# Mutating a nanobody against a Nudix hydrolase domain-containing protein

Target sequence: MFVLAWVTLEGEQKRKLGDGGKVVFVEHPKRGWEIPGGHLEPGETPEQALLRELKEETGLDGIIRHWNKEYYPKGWVAHVTTQVAEPEQWSVNDDKVRTVKWWDEIPPLIEWTREEFSDLTDWCFNL

Starting nanobody, numbered sequentially along the chain: QVQLQESGGGLVQAGGSLRLSCAASGSIHGINAMGWYRQAPGKEREFVATITRDGITNYADSVKGRFTISRDNAKNTVYLQMNSLKPEDTAVYYCAVEWSPPFDPDDVDIYWGQGTQVTVSS

This is the structural model for those sequences.
Amino acid sequence: MFVLAWVTLEGEQKRKLGDGGKVVFVEHPKRGWEIPGGHLEPGETPEQALLRELKEETGLDGIIRHWNKEYYPKGWVAHVTTQVAEPEQWSVNDDKVRTVKWWDEIPPLIEWTREEFSDLTDWCFNL
Amino acid sequence: QVQLQESGGGLVQAGGSLRLSCAASGSIHGINAMGWYRQAPGKEREFVATITRDGITNYADSVKGRFTISRDNAKNTVYLQMNSLKPEDTAVYYCAVEWSPPFDPDDVDIYWGQGTQVTVSS
Repeated sequence: MFVLAWVTLEGEQKRKLGDGGKVVFVEHPKRGWEIPGGHLEPGETPEQALLRELKEETGLDGIIRHWNKEYYPKGWVAHVTTQVAEPEQWSVNDDKVRTVKWWDEIPPLIEWTREEFSDLTDWCFNL
Repeated sequence: QVQLQESGGGLVQAGGSLRLSCAASGSIHGINAMGWYRQAPGKEREFVATITRDGITNYADSVKGRFTISRDNAKNTVYLQMNSLKPEDTAVYYCAVEWSPPFDPDDVDIYWGQGTQVTVSS
């Protein structure tokens, strides 16, 4: 089982990517831009894994607001809100994370599909 | 959940043709490759053909030149055109999809259809 984080800024009006919304992405050296996440470790709840992966990959803390348990067959996507508007002086201590950035549009992709992020931004907007 | 629905099987005379279809639905993001396997009575399930999202195909030697796999990414549907059918092609044909988490392409799961019978008479 895996978890993924759809991270938005707390207190902002809901907007879609490409229409004034912003979402946190992480850049993998080989896979390109993606959202934070990973597999559950033994003994973790989905919530523990989600917040651990978010912290490890972005340094952000956040509040899980909603789960999408239906989008992927073996994984869940969480809408997470954070109070941190811009991560400054991000130290990348993880070989799997090159850059962490707020994007206001779907970023250039390598492994991921535009449909995934288009579907997730629509899902979050309708929450 | 990934759901697979096969169609197009049936009875055909040797030398004839059939076209199998398999539509994937449900949680379809993460499907990397789609393909066909077959199982004859008393034998193990064997590979027939696969096609990647980018259209790269692979065939078992026993079907090369006779079978053609294709896919329609917009419909999440894979097709198997079977020409010059032989009695040894008689089997239940299973649709299969390879699925991976988007962040871990090496973590492959396989989802199977219920199968469709193909019978080739002499």

All structures and changes in binding here are computed by a model, not measured.

## Round 1: histidine in place of Asp107, leucine in place of Tyr111

Assess whether these two CDR3 mutations damage predicted binding. They don't; it improves, and the pair becomes the incumbent, the design on which new mutations are made.

Asp107 only grazes the target's His39, whereas histidine packs against it. Leu111 keeps tyrosine's contact with the target's Pro73 and adds Lys74. Elsewhere, the binder's Gln1 gains contacts with the target's Glu70 and Tyr71, and its His29 with Thr113, while its Ser27 loses its hold on Glu70, Tyr72 and Pro73. Better packing may explain the gain, but neither mutation can be credited alone.

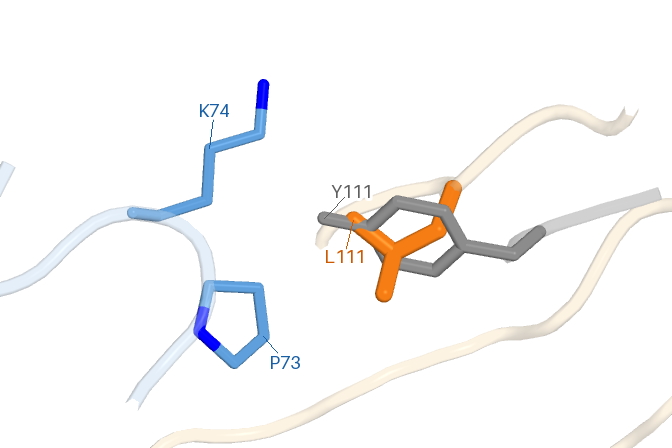
Leucine in place of Tyr111 beside the target's Pro73 and Lys74, with the old side chain gray, the new one orange and target residues blue. Only one of the repeated predictions is pictured each time, with dashes for its possible hydrogen bonds; the discussion ignores those that don't recur across predictions.

## Round 2: glycine in place of Pro102

Does glycine at this CDR3 position sacrifice predicted binding strength? Yes, a great deal, and the incumbent stays.

Pro102 rests against the target's Tyr72 and Trp112; with glycine, the model cannot place the binder confidently. Proline both stiffens a loop and offers a nonpolar ring to aromatic neighbors, and glycine probably gives up both benefits.

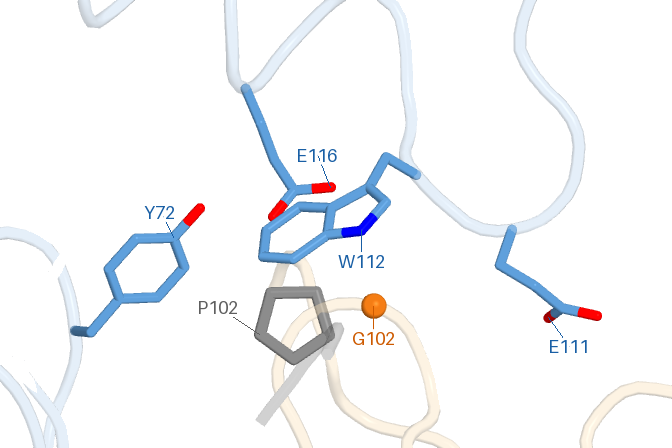
Glycine in place of Pro102, with the target's Tyr72, Glu111, Trp112 and Glu116.

## Round 3: valine in place of Phe103

State how valine at this CDR3 position alters the modelled interaction. It is greatly diminished, so phenylalanine remains.

Phe103 lies against the target's strand residues Phe2, Leu4, Gly38 and His39, and its backbone hydrogen-bonds to the target's Arg31. The valine variant has no reliable pose. Although hydrophobic, valine is probably too short to cover the same surface.

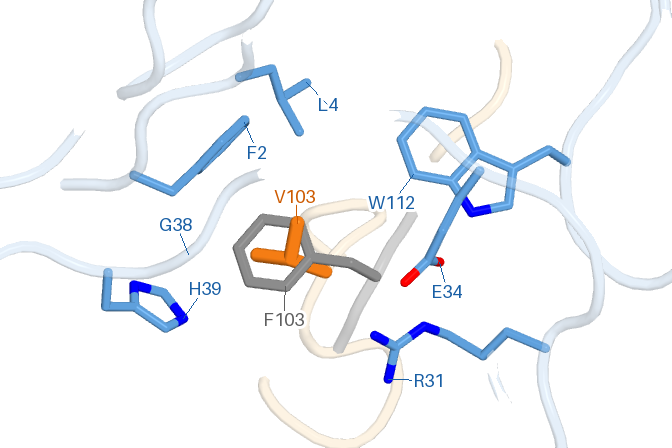
Valine in place of Phe103, with target residues including Phe2, Leu4, Arg31, Gly38 and His39.

## Round 4: phenylalanine in place of Asp109

Up, down, or flat: predicted binding after this CDR3 mutation? Up, and Phe109 joins the incumbent.

Asp109 forms a salt bridge with the target's Lys74 in the starting design, but in the incumbent it only packs there. Phenylalanine keeps that packing and also reaches the target's Phe2. An aromatic ring can lie along lysine's hydrocarbon stem and against another ring, which seems to suit this site better than a negative charge.

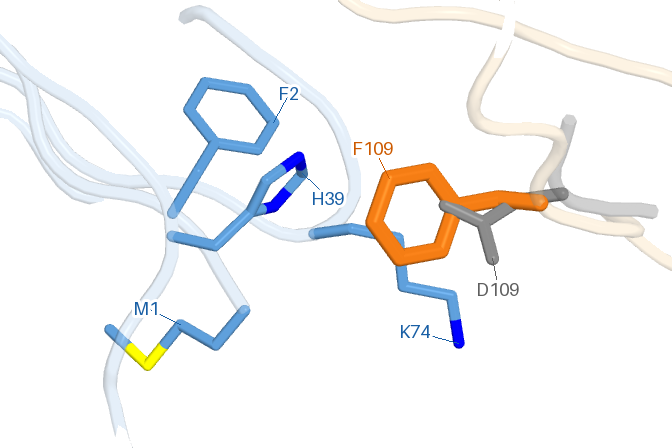
Phenylalanine in place of Asp109, with the target's Met1, Phe2, His39 and Lys74.

## Round 5: valine in place of Pro101, isoleucine in place of Leu111

Is this CDR3 variant predicted to bind worse than the incumbent? Yes, much worse, and both mutations are dropped.

In the incumbent, Pro101 touches the target's Phe2, and Leu111 its Pro73 and Lys74. The variant yields no trustworthy complex. Both replacements stay nonpolar but branch close to the backbone, so loop shape or fit may suffer; which one matters is unresolved.

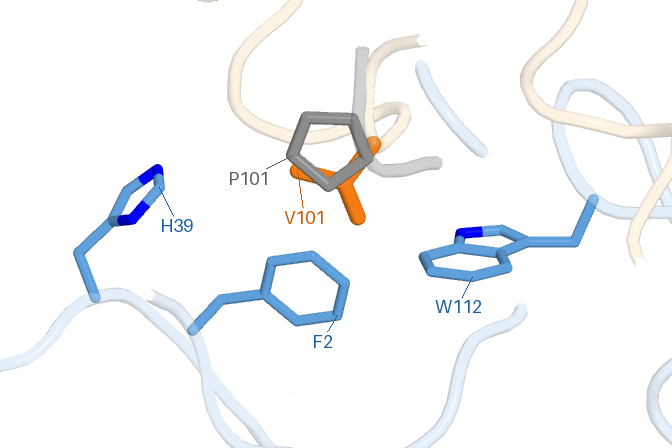
Valine in place of Pro101, with the target's Phe2, His39 and Trp112.

## Round 6: glutamine in place of Ile110

Assess whether glutamine at this CDR3 position damages predicted binding. It doesn't; binding is about the same, and the incumbent keeps isoleucine.

Ile110 just brushes the target's Lys74, and glutamine makes no lasting contact. With so little interface at stake, the position appears to accept either side chain.

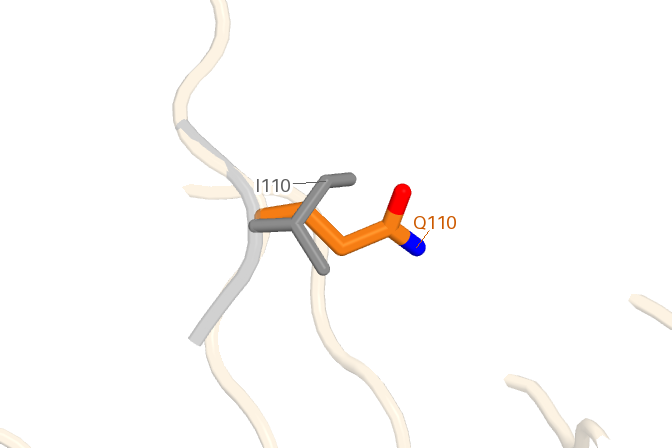
Glutamine in place of Ile110, with no target residue near enough to be drawn.

## Round 7: leucine in place of Pro102, asparagine in place of Leu111

Do these CDR3 mutations sacrifice predicted binding strength? Yes, heavily, and neither is kept.

No dependable pose remains. Leucine is nonpolar but lacks the backbone constraint of the proline that meets the target's Tyr72 and Trp112. Asparagine puts a polar amide where Leu111 packs against the target's Pro73 and Lys74. Either could be responsible.

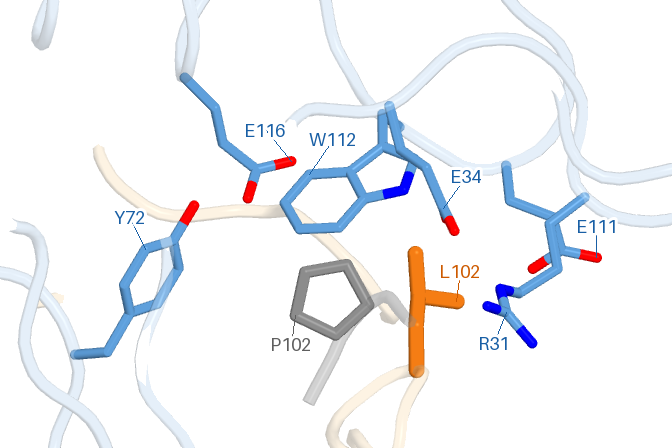
Leucine in place of Pro102, with target residues including Tyr72 and Trp112.

## Round 8: serine in place of Asp104

State how serine at this CDR3 position alters the predicted interaction. It is sharply diminished, and the incumbent stands.

Asp104 hydrogen-bonds to the target's His39; with serine, the binder's placement becomes uncertain. Serine can form hydrogen bonds too, but it is shorter and uncharged, so the carboxylate's reach or charge probably matters.

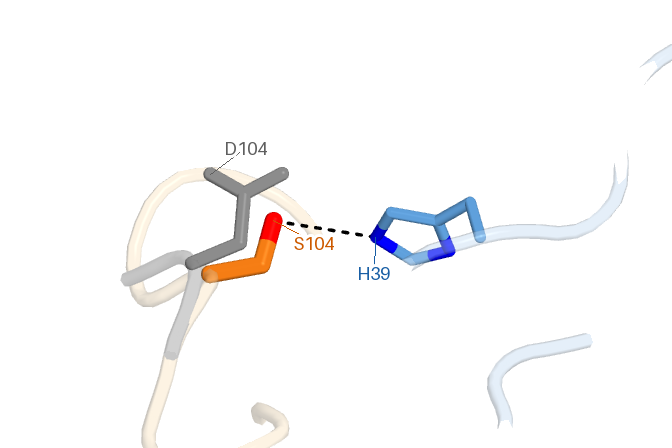
Serine in place of Asp104, with the target's His39.

## Round 9: serine in place of Ile56, tyrosine in place of Leu111

Up, down, or flat: predicted binding after these mutations in CDR2 and CDR3? Far down, so both are discarded.

Ile56 has no stable contact with the target, while Leu111 meets the target's Pro73 and Lys74. The model finds no convincing arrangement for the variant. Yet the starting design accommodates Tyr111, so the contacts do not explain a loss this large.

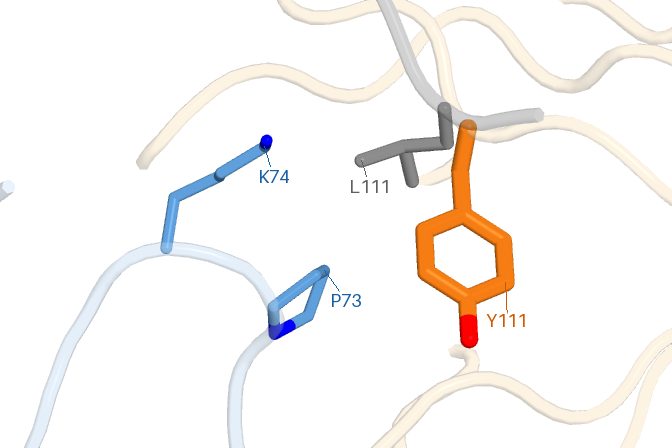
Tyrosine in place of Leu111, with the target's Pro73 and Lys74.

## Round 10: lysine in place of Asn32, phenylalanine in place of His107

Is this variant worse than the incumbent in predicted binding? No, it is better, and both mutations carry forward.

Position 32, in CDR1, makes no persistent target contact as either residue. In CDR3, Phe107 packs against the target's His39, as histidine does. A more hydrophobic ring may sit better there, but the contacts are unchanged and an indirect effect of lysine cannot be excluded.

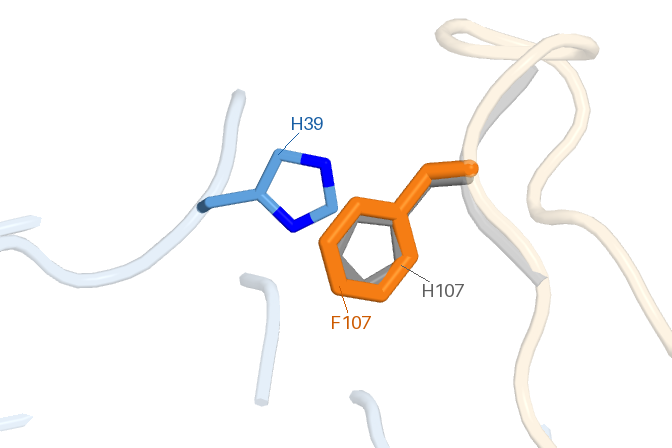
Phenylalanine in place of His107, with the target's His39.

## Round 11: valine in place of Phe103, tryptophan in place of Phe109

Assess whether this CDR3 pair damages predicted binding. It does; binding suffers badly, and the incumbent is unchanged.

The binder's two phenylalanines both contact the target's Phe2, and replacing them leaves no credible pose. Valine at 103 causes a large loss by itself in round 3 and could account for this one, so little is learned about tryptophan at 109.

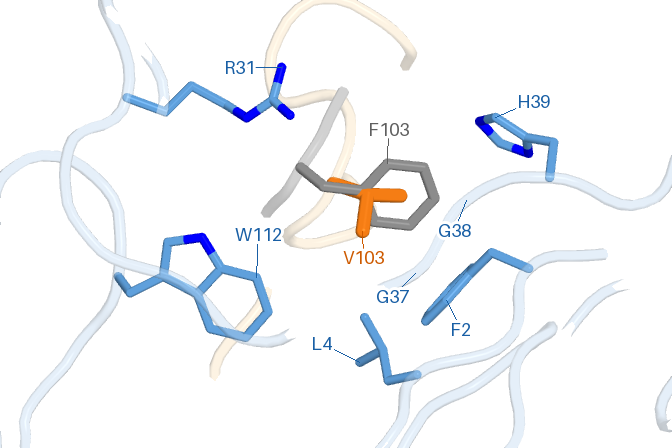
Valine in place of Phe103, with target residues including Phe2, Leu4, Gly38 and His39.

## Round 12: lysine in place of Ser27, lysine in place of Pro102

Do these two lysines sacrifice predicted binding strength? Yes, severely, and neither is retained.

Ser27, in CDR1, now hydrogen-bonds to the backbone of the target's Tyr71, while Pro102 lies against its Tyr72 and Trp112. The variant cannot be positioned with confidence. A flexible, charged chain is plausibly a poor substitute for proline, as round 2 would suggest, but lysine at 27 may also contribute.

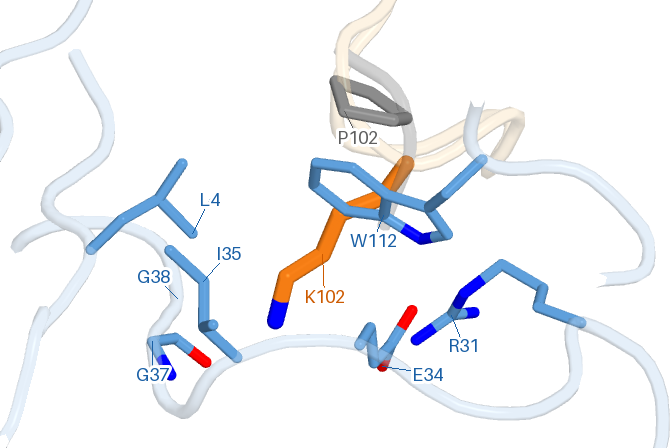
Lysine in place of Pro102, with target residues including Arg31, Glu34 and Trp112.

## Round 13: tyrosine in place of Pro101, isoleucine in place of Pro102

State how these neighboring CDR3 mutations alter the modelled interaction. It is much diminished, and both prolines stay.

The prolines contact the target's Phe2, Tyr72 and Trp112, and without them no reliable complex emerges. Larger hydrophobic side chains do not compensate, perhaps because consecutive prolines shape the turn that presents the binder's Phe103.

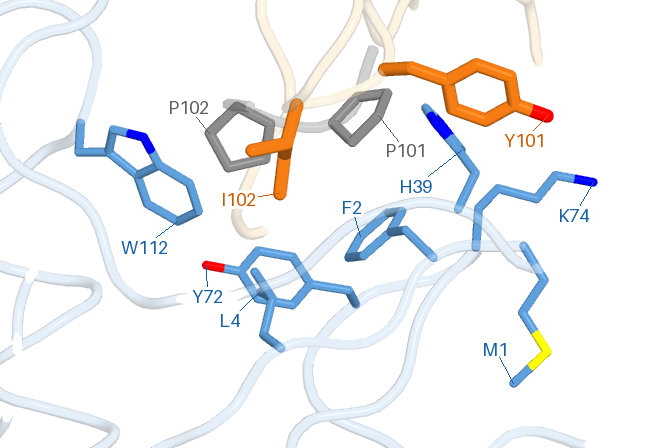
Tyrosine in place of Pro101 and isoleucine in place of Pro102, with target residues including Phe2, Tyr72 and Trp112.

## Round 14: asparagine in place of Phe103, valine in place of Phe109

Up, down, or flat: predicted binding after these CDR3 mutations? Steeply down, and the incumbent holds.

Asn103 keeps the backbone hydrogen bond to the target's Arg31 and the packing on Leu4, but loses Phe2, Gly38 and His39. Val109 keeps the target's Lys74 but also loses Phe2. The backbone bond evidently cannot make up for the lost aromatic packing, though each mutation's share is unknown.

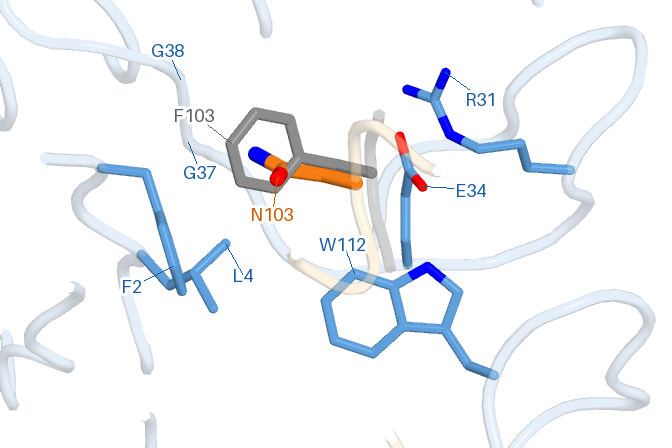
Asparagine in place of Phe103, with target residues including Phe2, Leu4, Arg31 and Gly38.

## Round 15: valine in place of Ser27, glutamine in place of Ile110

Is this variant predicted to bind worse than the incumbent? No, it is better, and it becomes the incumbent.

In CDR1, Val27 trades serine's hydrogen bond to the target's Tyr71 backbone for packing against Tyr71 and Tyr72. Gln110, like isoleucine, only skims the target's Lys74, and the binder's Gln1 loses a hydrogen bond to the target's Lys69 backbone. Since glutamine alone makes little difference on the earlier incumbent of round 6, valine's nonpolar contact is the likelier source of the gain.

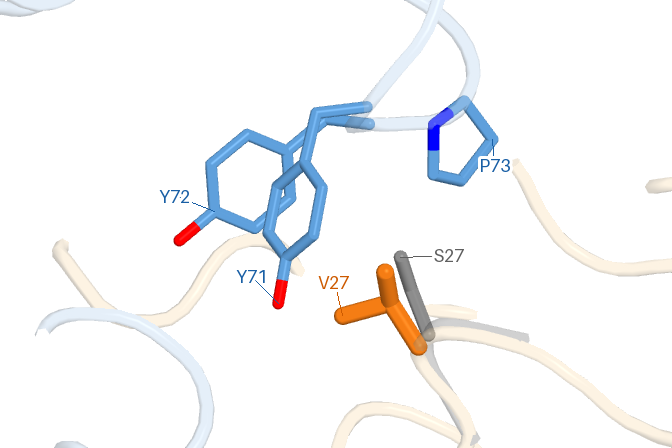
Valine in place of Ser27, with the target's Tyr71, Tyr72 and Pro73.

## The resulting design

The round 15 design is the best overall, with a confidently modelled interface and far better predicted binding than the start. It carries Val27, Lys32, Phe107, Phe109, Gln110 and Leu111.

Final sequence: QVQLQESGGGLVQAGGSLRLSCAASGVIHGIKAMGWYRQAPGKEREFVATITRDGITNYADSVKGRFTISRDNAKNTVYLQMNSLKPEDTAVYYCAVEWSPPFDPDFVFQLWGQGTQVTVSS

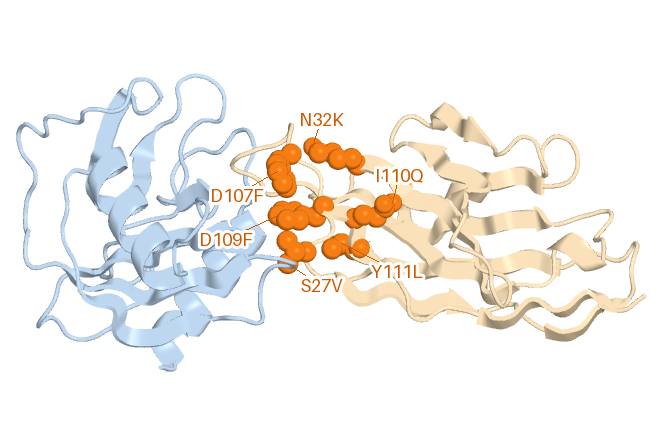
The final complex, with the target pale blue, the binder pale orange and side chains that differ from the start as orange spheres.

## What this target wants from a binder

The predictions favor a largely aromatic and nonpolar CDR3. The binder's Phe103 covers the target's Phe2, Leu4, Gly38 and His39. Just before it, Pro101 and Pro102 meet the target's Phe2 and Trp112 and probably set the loop's shape. The target's His39 is well served by a hydrogen bond from Asp104 and a ring at binder position 107.

Along the target's loop from Tyr71 to Lys74, the favored designs offer hydrophobic packing: phenylalanine at 109, which also reaches the target's Phe2, and, on less direct evidence, valine at 27 and leucine at 111. The binder's Gln1, Val2 and Trp99 also contact this loop but are never varied. Position 110 accepts isoleucine or glutamine.

The predictions argue against shrinking Phe103, shortening Asp104 to serine or replacing Pro102. Changes to Pro101 and away from Leu111 also fare poorly, though they appear only alongside other mutations.